User: What surface of the target does this minibinder cover? The target is a bacterial DUF433 domain-containing protein, and the binder has 93 residues.

Target: MRRTRRGARGAKGNRARDSAGKRVVKAGRPRRSEPTVSTTMRLRRSVREQLEGWARRGRRSVSDVAQELLEEALRLRQCPGVYFASEPGGRTAKVAGTGLAVWEILRDFVRDQDVERVREAFPQLSQSQLTAALTYVRRYPEEIRKEVEANEGLTPDELQQRYPGLIRVVRAG

Starting binder: MEYLVLDQPIDDGGVGILQIITFKVEGDRLIRVMVHSIPLSEIPDPNVITLRVNPKSFSDISEEEMRALLEALKEENRRNGIELNIEEVEEEQ

The predicted pose of the binder on its target:
Amino acid sequence: MRRTRRGARGAKGNRARDSAGKRVVKAGRPRRSEPTVSTTMRLRRSVREQLEGWARRGRRSVSDVAQELLEEALRLRQCPGVYFASEPGGRTAKVAGTGLAVWEILRDFVRDQDVERVREAFPQLSQSQLTAALTYVRRYPEEIRKEVEANEGLTPDELQQRYPGLIRVVRAG
Amino acid sequence: MEYLVLDQPIDDGGVGILQIITFKVEGDRLIRVMVHSIPLSEIPDPNVITLRVNPKSFSDISEEEMRALLEALKEENRRNGIELNIEEVEEEQ
Repeated sequence: MRRTRRGARGAKGNRARDSAGKRVVKAGRPRRSEPTVSTTMRLRRSVREQLEGWARRGRRSVSDVAQELLEEALRLRQCPGVYFASEPGGRTAKVAGTGLAVWEILRDFVRDQDVERVREAFPQLSQSQLTAALTYVRRYPEEIRKEVEANEGLTPDELQQRYPGLIRVVRAG
Repeated sequence: MEYLVLDQPIDDGGVGILQIITFKVEGDRLIRVMVHSIPLSEIPDPNVITLRVNPKSFSDISEEEMRALLEALKEENRRNGIELNIEEVEEEQ
């Protein structure tokens, strides 16, 4: 599979700024994120060069890459036992030692708050892995709720419409 | 069981990755059961793909169902001229 619509869009979309740093508001701005505050800091040359490299390869601004890296690092200090990975919907928190996202494990928990149903659905999780997921959702409940909602609203027809030509149907068992 | 498989190249911080996501279909609902992320630099032949699978890292399917799914995936890829190799691992996803 070498065709991708997202890769072709690049990182320069709605986040472009002119060289003077002036704020530019583009028409049709999508979902509003948390407000930002302008911050200036001095970085070691090697750190800045690494940020610039990541930004160039990902077609993203240095500010975008820095925001993501800093936020994830801060979250890891507050929520041990998770890691972050890229998925089609963006960066997702996952439970260390597994390939499972926190939202997957806690899909029903966000509504019923029933830990025992989670244990029944995921008996392979250790107590520490379950605790990692619960600690994360306690800290970031809106993020997990949004991820659950986005995936509950995703039907087979919607998936095929969103990714035309990239979906295969497989029957097993 | 019916599954939908999404094969998508993505950009993870400047690194090209082939992401393969498998969903189990339950009525009008999709349940993610497997996600694989393979750096494109590790796929020298586009007709040969290796999945590293942790049998303890799955959602809402049994190990028996997972193995049946992996066999079905191998057959589906074979019909499309793609050799799919499965390497079982303990902790890497």

Reply: It covers the target's C-terminal strand, around I167 to A172, and the hydrophobic patch beside it, which includes P156, L159, Y163 and L166. The binder's first strand pairs with that target strand through backbone hydrogen bonds. Elsewhere, binder D12 meets target S86 and R91, and binder R32 forms salt bridges with target E87 and E104. Every structure and binding outcome here is computed, not measured.

User: Take the starting binder as the incumbent, the design to beat. Does V5W make it stickier to the target?

Reply: No, it is predicted to be about equally sticky, so the incumbent stays. Valine and tryptophan at this first-strand position both rest against target R168 and share a backbone hydrogen bond with it. The larger ring finds no new partner.

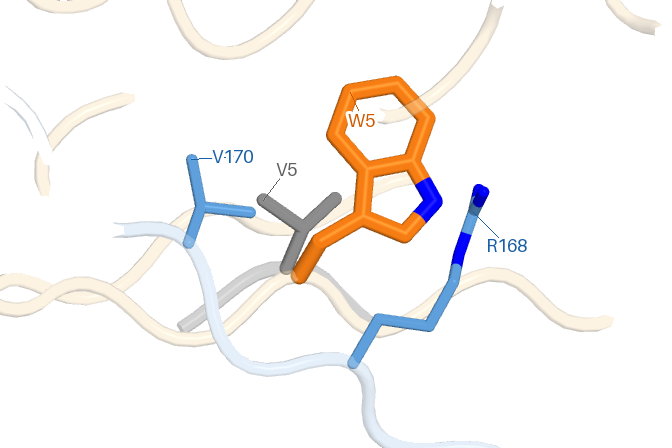
V5W beside target R168 and V170, with the old side chain in gray, the new one in orange and target residues in blue. Throughout, dashed lines are the polar contacts of just the one model drawn; the text goes by what most predictions agree on, which may be fewer bonds.

User: What would you expect D28L to do to the strength of binding?

Reply: Probably nothing, by prediction, and it is not kept. This binder loop residue only grazes target L154, T155 and P156, whether aspartate or leucine. The binder shifts on the target, but the added hydrophobic surface apparently remains too peripheral to help.

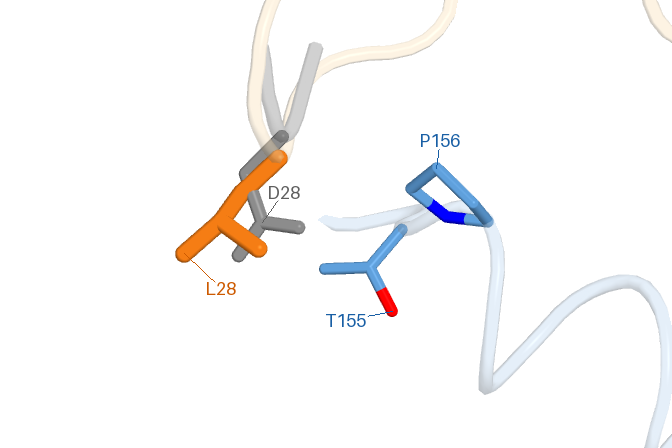
D28L with target T155 and P156.

User: What is the expected binding outcome of F58M?

Reply: Binding is expected to be unchanged, so F58 stays. The phenylalanine, in a binder loop, just brushes target L100, while the more flexible methionine settles against it. That closer contact brings no clear advantage.

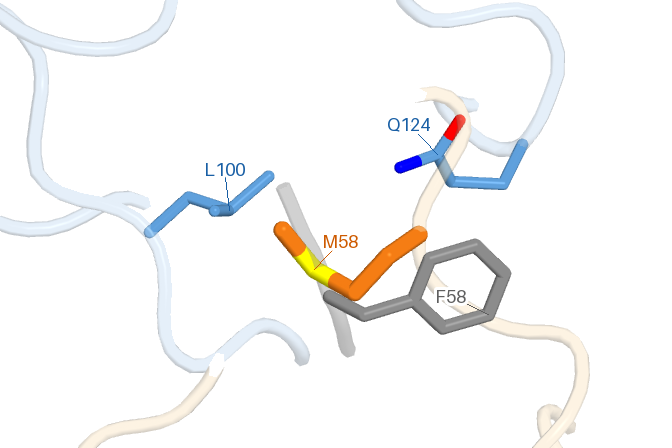
F58M with target L100 and Q124.

User: Is binding lower or higher after L4I/Q93E?

Reply: Neither; it is predicted to be essentially the same, and the incumbent stands. Binder L4, on the first strand, nestles among target P156, L159, I167 and V169. Isoleucine, which branches nearer the backbone, retains only P156 and I167. The binder's last residue, 93, has no lasting contact in either form. As the binder repositions, its S59 gains target F122 and its Q19 loses target P88, so gains and losses may cancel.

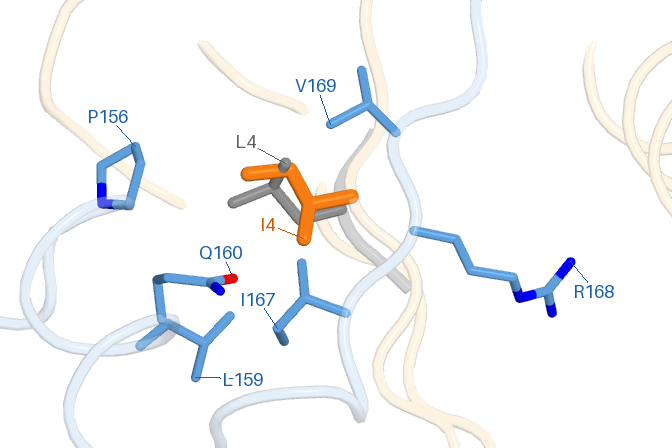
L4I among target P156, L159, I167 and V169.

User: Does D7A/Q8E make the binder stickier?

Reply: Yes, it is predicted to be stickier, and this mutant becomes the incumbent. On the binder's first strand, D7 forms a salt bridge with target R168, whereas A7 makes a backbone hydrogen bond with target L166. Binder Q8 only skims target P88 and Y163, but E8 lies against Y163 and L166.

Longer strand pairing plausibly outweighs the lost salt bridge and the lost packing of binder V5 on target R168 and binder Q19 on target P88. Since the mutations come together, neither can take the credit alone.

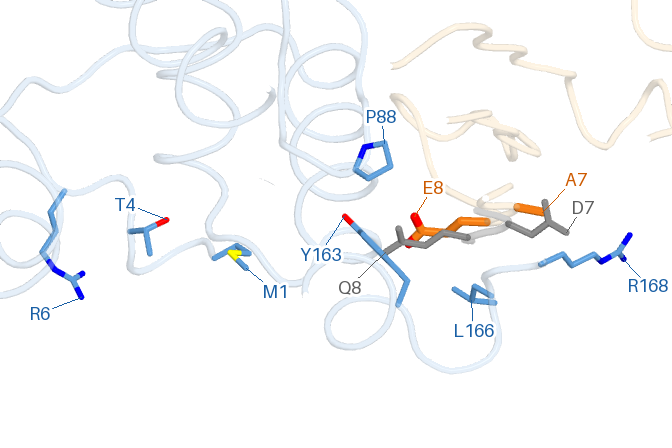
D7A/Q8E with target residues including P88, Y163, L166 and R168.

User: Tell me what R32K should do to binding strength, if anything.

Reply: It is predicted to weaken it, so R32 stays. At this position on the binder's third strand, both side chains form salt bridges with target E87 and E104. Lysine even rests against E104 and avoids arginine's proximity to the positive target K94, so the contacts do not readily explain the loss. Arginine's broad guanidinium group may simply span the acidic pair better.

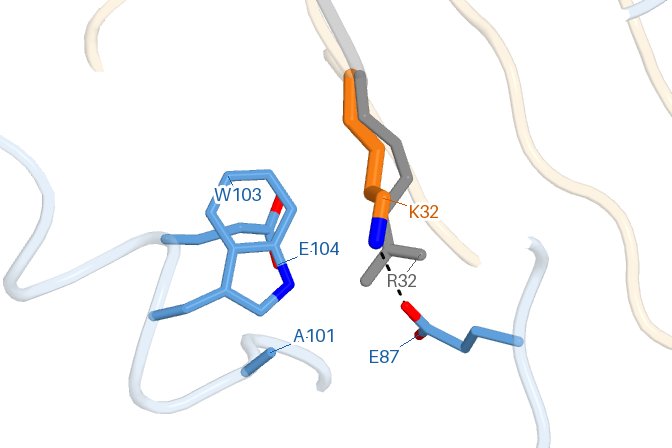
R32K with target E87, A101, W103 and E104.

User: What outcome is expected for Y3E?

Reply: Greatly diminished binding is expected, and the mutant is dropped. Binder Y3 pairs its backbone with target V170 and lays its side chain against target A172. With glutamate, the prediction finds no reliable placement for the binder, so new contacts cannot be described. A likely reason is that glutamate covers nonpolar surface poorly and favors strands less than tyrosine does.

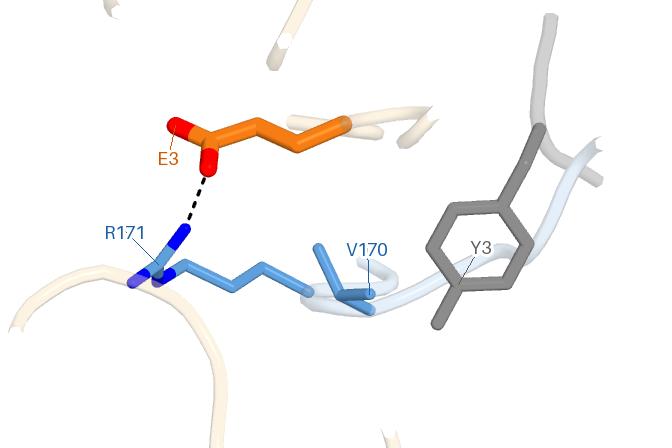
Y3E near target V170 and R171, with the old binder superimposed on the new pose.

User: Does binding end up lower or higher with A72D/E76Q?

Reply: Lower, by prediction, so neither mutation is carried forward. Both sit in the binder's helix. D72 touches target A172 as alanine does, but brings a charge to a nonpolar contact. Binder E76 leans on target V170, while Q76 instead hydrogen-bonds to the backbone of target V169. Binder L69 also replaces L73 against V170. The cost of stripping water from D72 or the loss of charge at 76 could each be responsible.

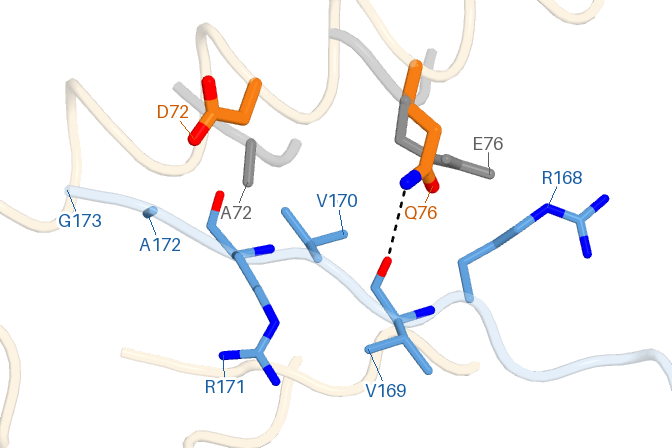
A72D/E76Q alongside target R168 through G173.

User: Is the binder stickier with V5Y?

Reply: No, it is modelled as less sticky, and V5 stays. The backbone bond to target R168 survives, but the side chain moves from target V170 to R168, which binder E76 now also presses against. Farther along the strand, binder A7 and E8 both lose their hold on target L166.

Bulk alone is an incomplete explanation, since tryptophan is tolerated in the starting binder. That design has no A7 or E8 contacts to lose, which suggests that tyrosine hurts by disturbing the extended pairing.

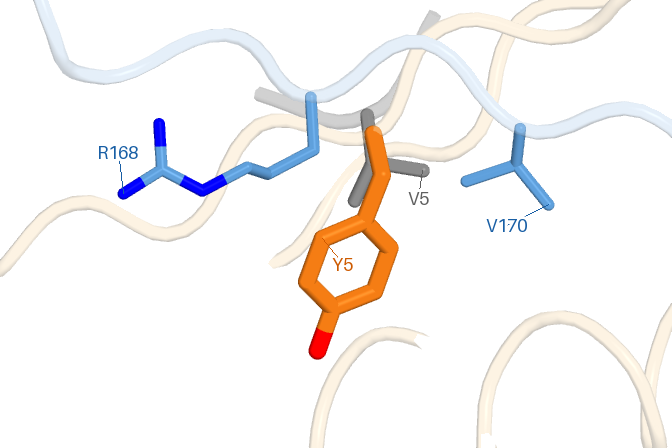
V5Y near target R168 and V170, with the old binder overlaid on the new pose.

User: How would you expect E2V/E76N to affect binding strength?

Reply: No real change is predicted, so the incumbent remains. Binder E2, early in the first strand, contacts target V169 and forms a salt bridge with target R171, while valine hardly reaches either. In the binder's helix, N76 keeps the contact with target V170 and hydrogen-bonds to target R168. Either the E2 salt bridge matters little or N76 makes up for it.

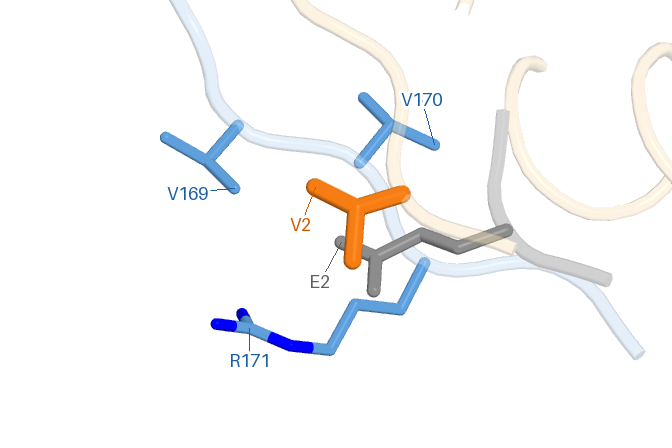
E2V with target V169, V170 and R171.

User: What is the expected binding outcome of V5F/D12M?

Reply: Much weaker binding is predicted, and the mutant is set aside. Binder F5 keeps the backbone bond to target R168 but loses valine's contact with target V170. Farther along the first strand, M12 touches target Y83, giving up aspartate's hydrogen bond to target S86 and salt bridge with target R91.

The binder shifts, and its I10, Q19 and I21 lose their packing against target S86, E87 and P88. New contacts with target P156 and R168 apparently fail to compensate. Either mutation, or both, could drive the loss.

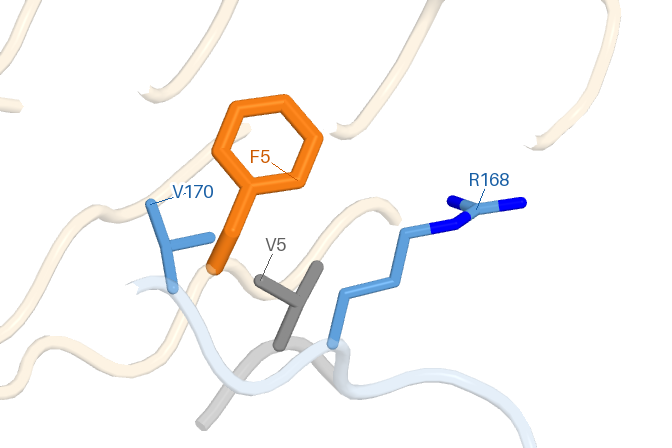
V5F with target R168 and V170.

User: Is binding lower or higher after D12N alone?

Reply: It is predicted to be lower, so D12 stays. Asparagine is nearly the same size as aspartate but neutral. The salt bridge with target R91 becomes a hydrogen bond, and the contacts with target S86 disappear. This suggests that the negative charge itself helps anchor this end of the binder's strand.

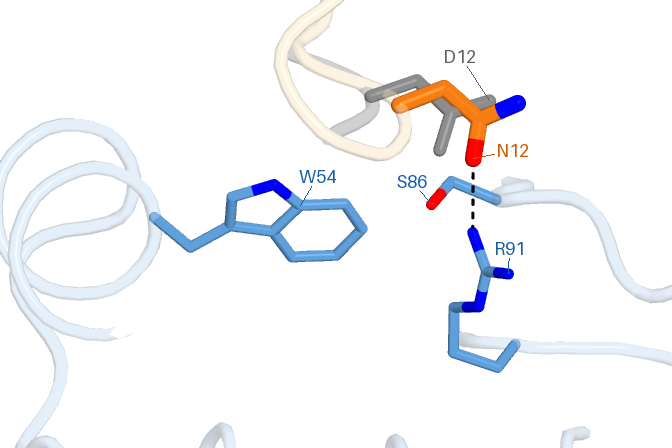
D12N with target W54, S86 and R91.

User: Does D11F make the binder any stickier?

Reply: Yes, it is computed to be stickier, and it joins D7A/Q8E in the incumbent. Binder D11, on the first strand, scarcely meets target R57, whereas phenylalanine lies against both R57 and G58 in a target helix. Glycine leaves the backbone accessible and arginine offers a long, partly nonpolar flank, which plausibly suits a flat ring. Binder F58 also gains contact with target L100.

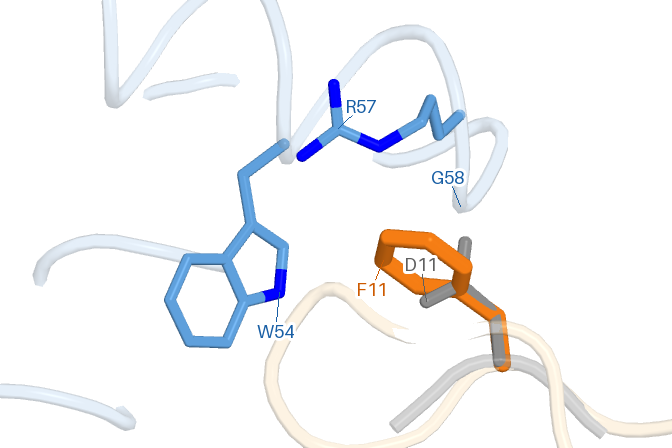
D11F near target W54, R57 and G58, with the old binder superimposed on the new pose.

User: What, if anything, would E42D/R52E do to binding strength?

Reply: Probably nothing, according to the prediction, and neither mutation is kept. Binder position 42 is in a loop and 52 is on the fourth strand, and neither holds a consistent target contact before or after. Elsewhere, binder D28 loses its contact with target T155, and binder S59 its hydrogen bond to the backbone of target A121, at no evident cost.

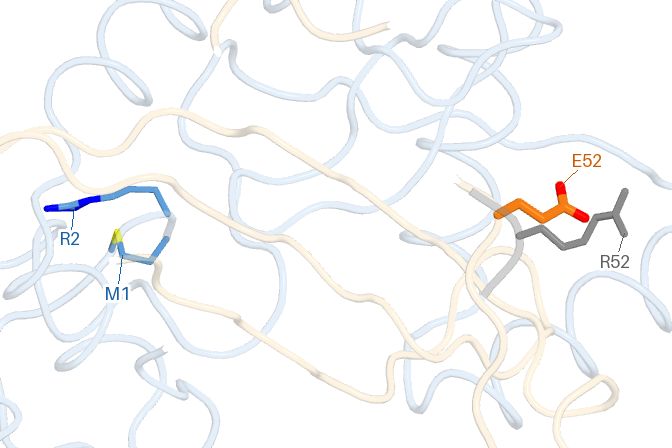
R52E with target M1 and R2.

User: What binding outcome do you expect from G16S/E76D?

Reply: Improved binding is expected, making this mutant the incumbent. Binder position 16, on the second strand, has no stable target contact as glycine or serine. In the helix, D76 keeps glutamate's salt bridge with target R168 and its contact with target V170. The contacts therefore leave the gain unexplained. Serine might steady the strand, or the shorter acid might lose less freedom on binding, but neither mutation is tested alone.

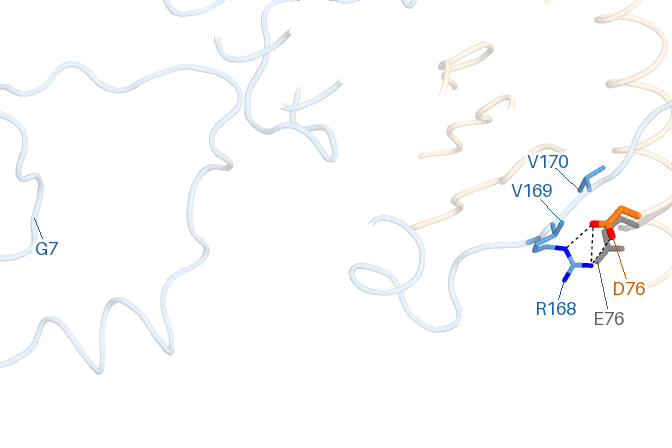
E76D with target residues including R168, V169 and V170.

User: Which design is best overall?

Reply: The one carrying D7A/Q8E/D11F/G16S/E76D. It is predicted to bind far better than the starting binder, with a confidently modelled interface.

Final binder: MEYLVLAEPIFDGGVSILQIITFKVEGDRLIRVMVHSIPLSEIPDPNVITLRVNPKSFSDISEEEMRALLEALKEDNRRNGIELNIEEVEEEQ

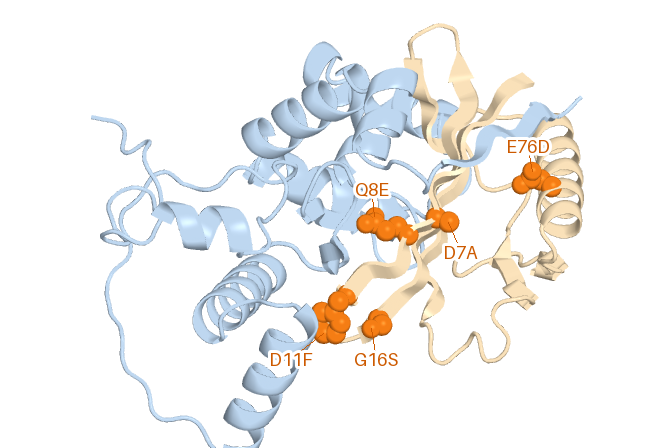
The whole final complex, with the target in pale blue, the binder in pale orange and the side chains that differ from the start as orange spheres.

User: What does this target want from a binder?

Reply: The predictions favor a binder strand that pairs with target L166 to A172 through the backbones of binder positions 1, 3, 5 and 7. Along it, they favor tyrosine at 3, compact valine at 5, and A7 together with E8. Hydrophobic binder residues L4, L6, F23 and L30 cover the adjoining patch.

Beyond that pairing, they favor an aromatic ring at binder position 11 against target R57 and G58, aspartate at 12 for target S86 and R91, and arginine at 32 for target E87 and E104. In the binder's helix, the preferred arrangement has nonpolar A72 and L73 over the target strand and an acid at 76 near target R168, with D76 faring best in company with S16.

The predictions argue against glutamate at binder position 3, tyrosine at 5, removing the charge at 12, lysine at 32, and the combinations V5F/D12M and A72D/E76Q.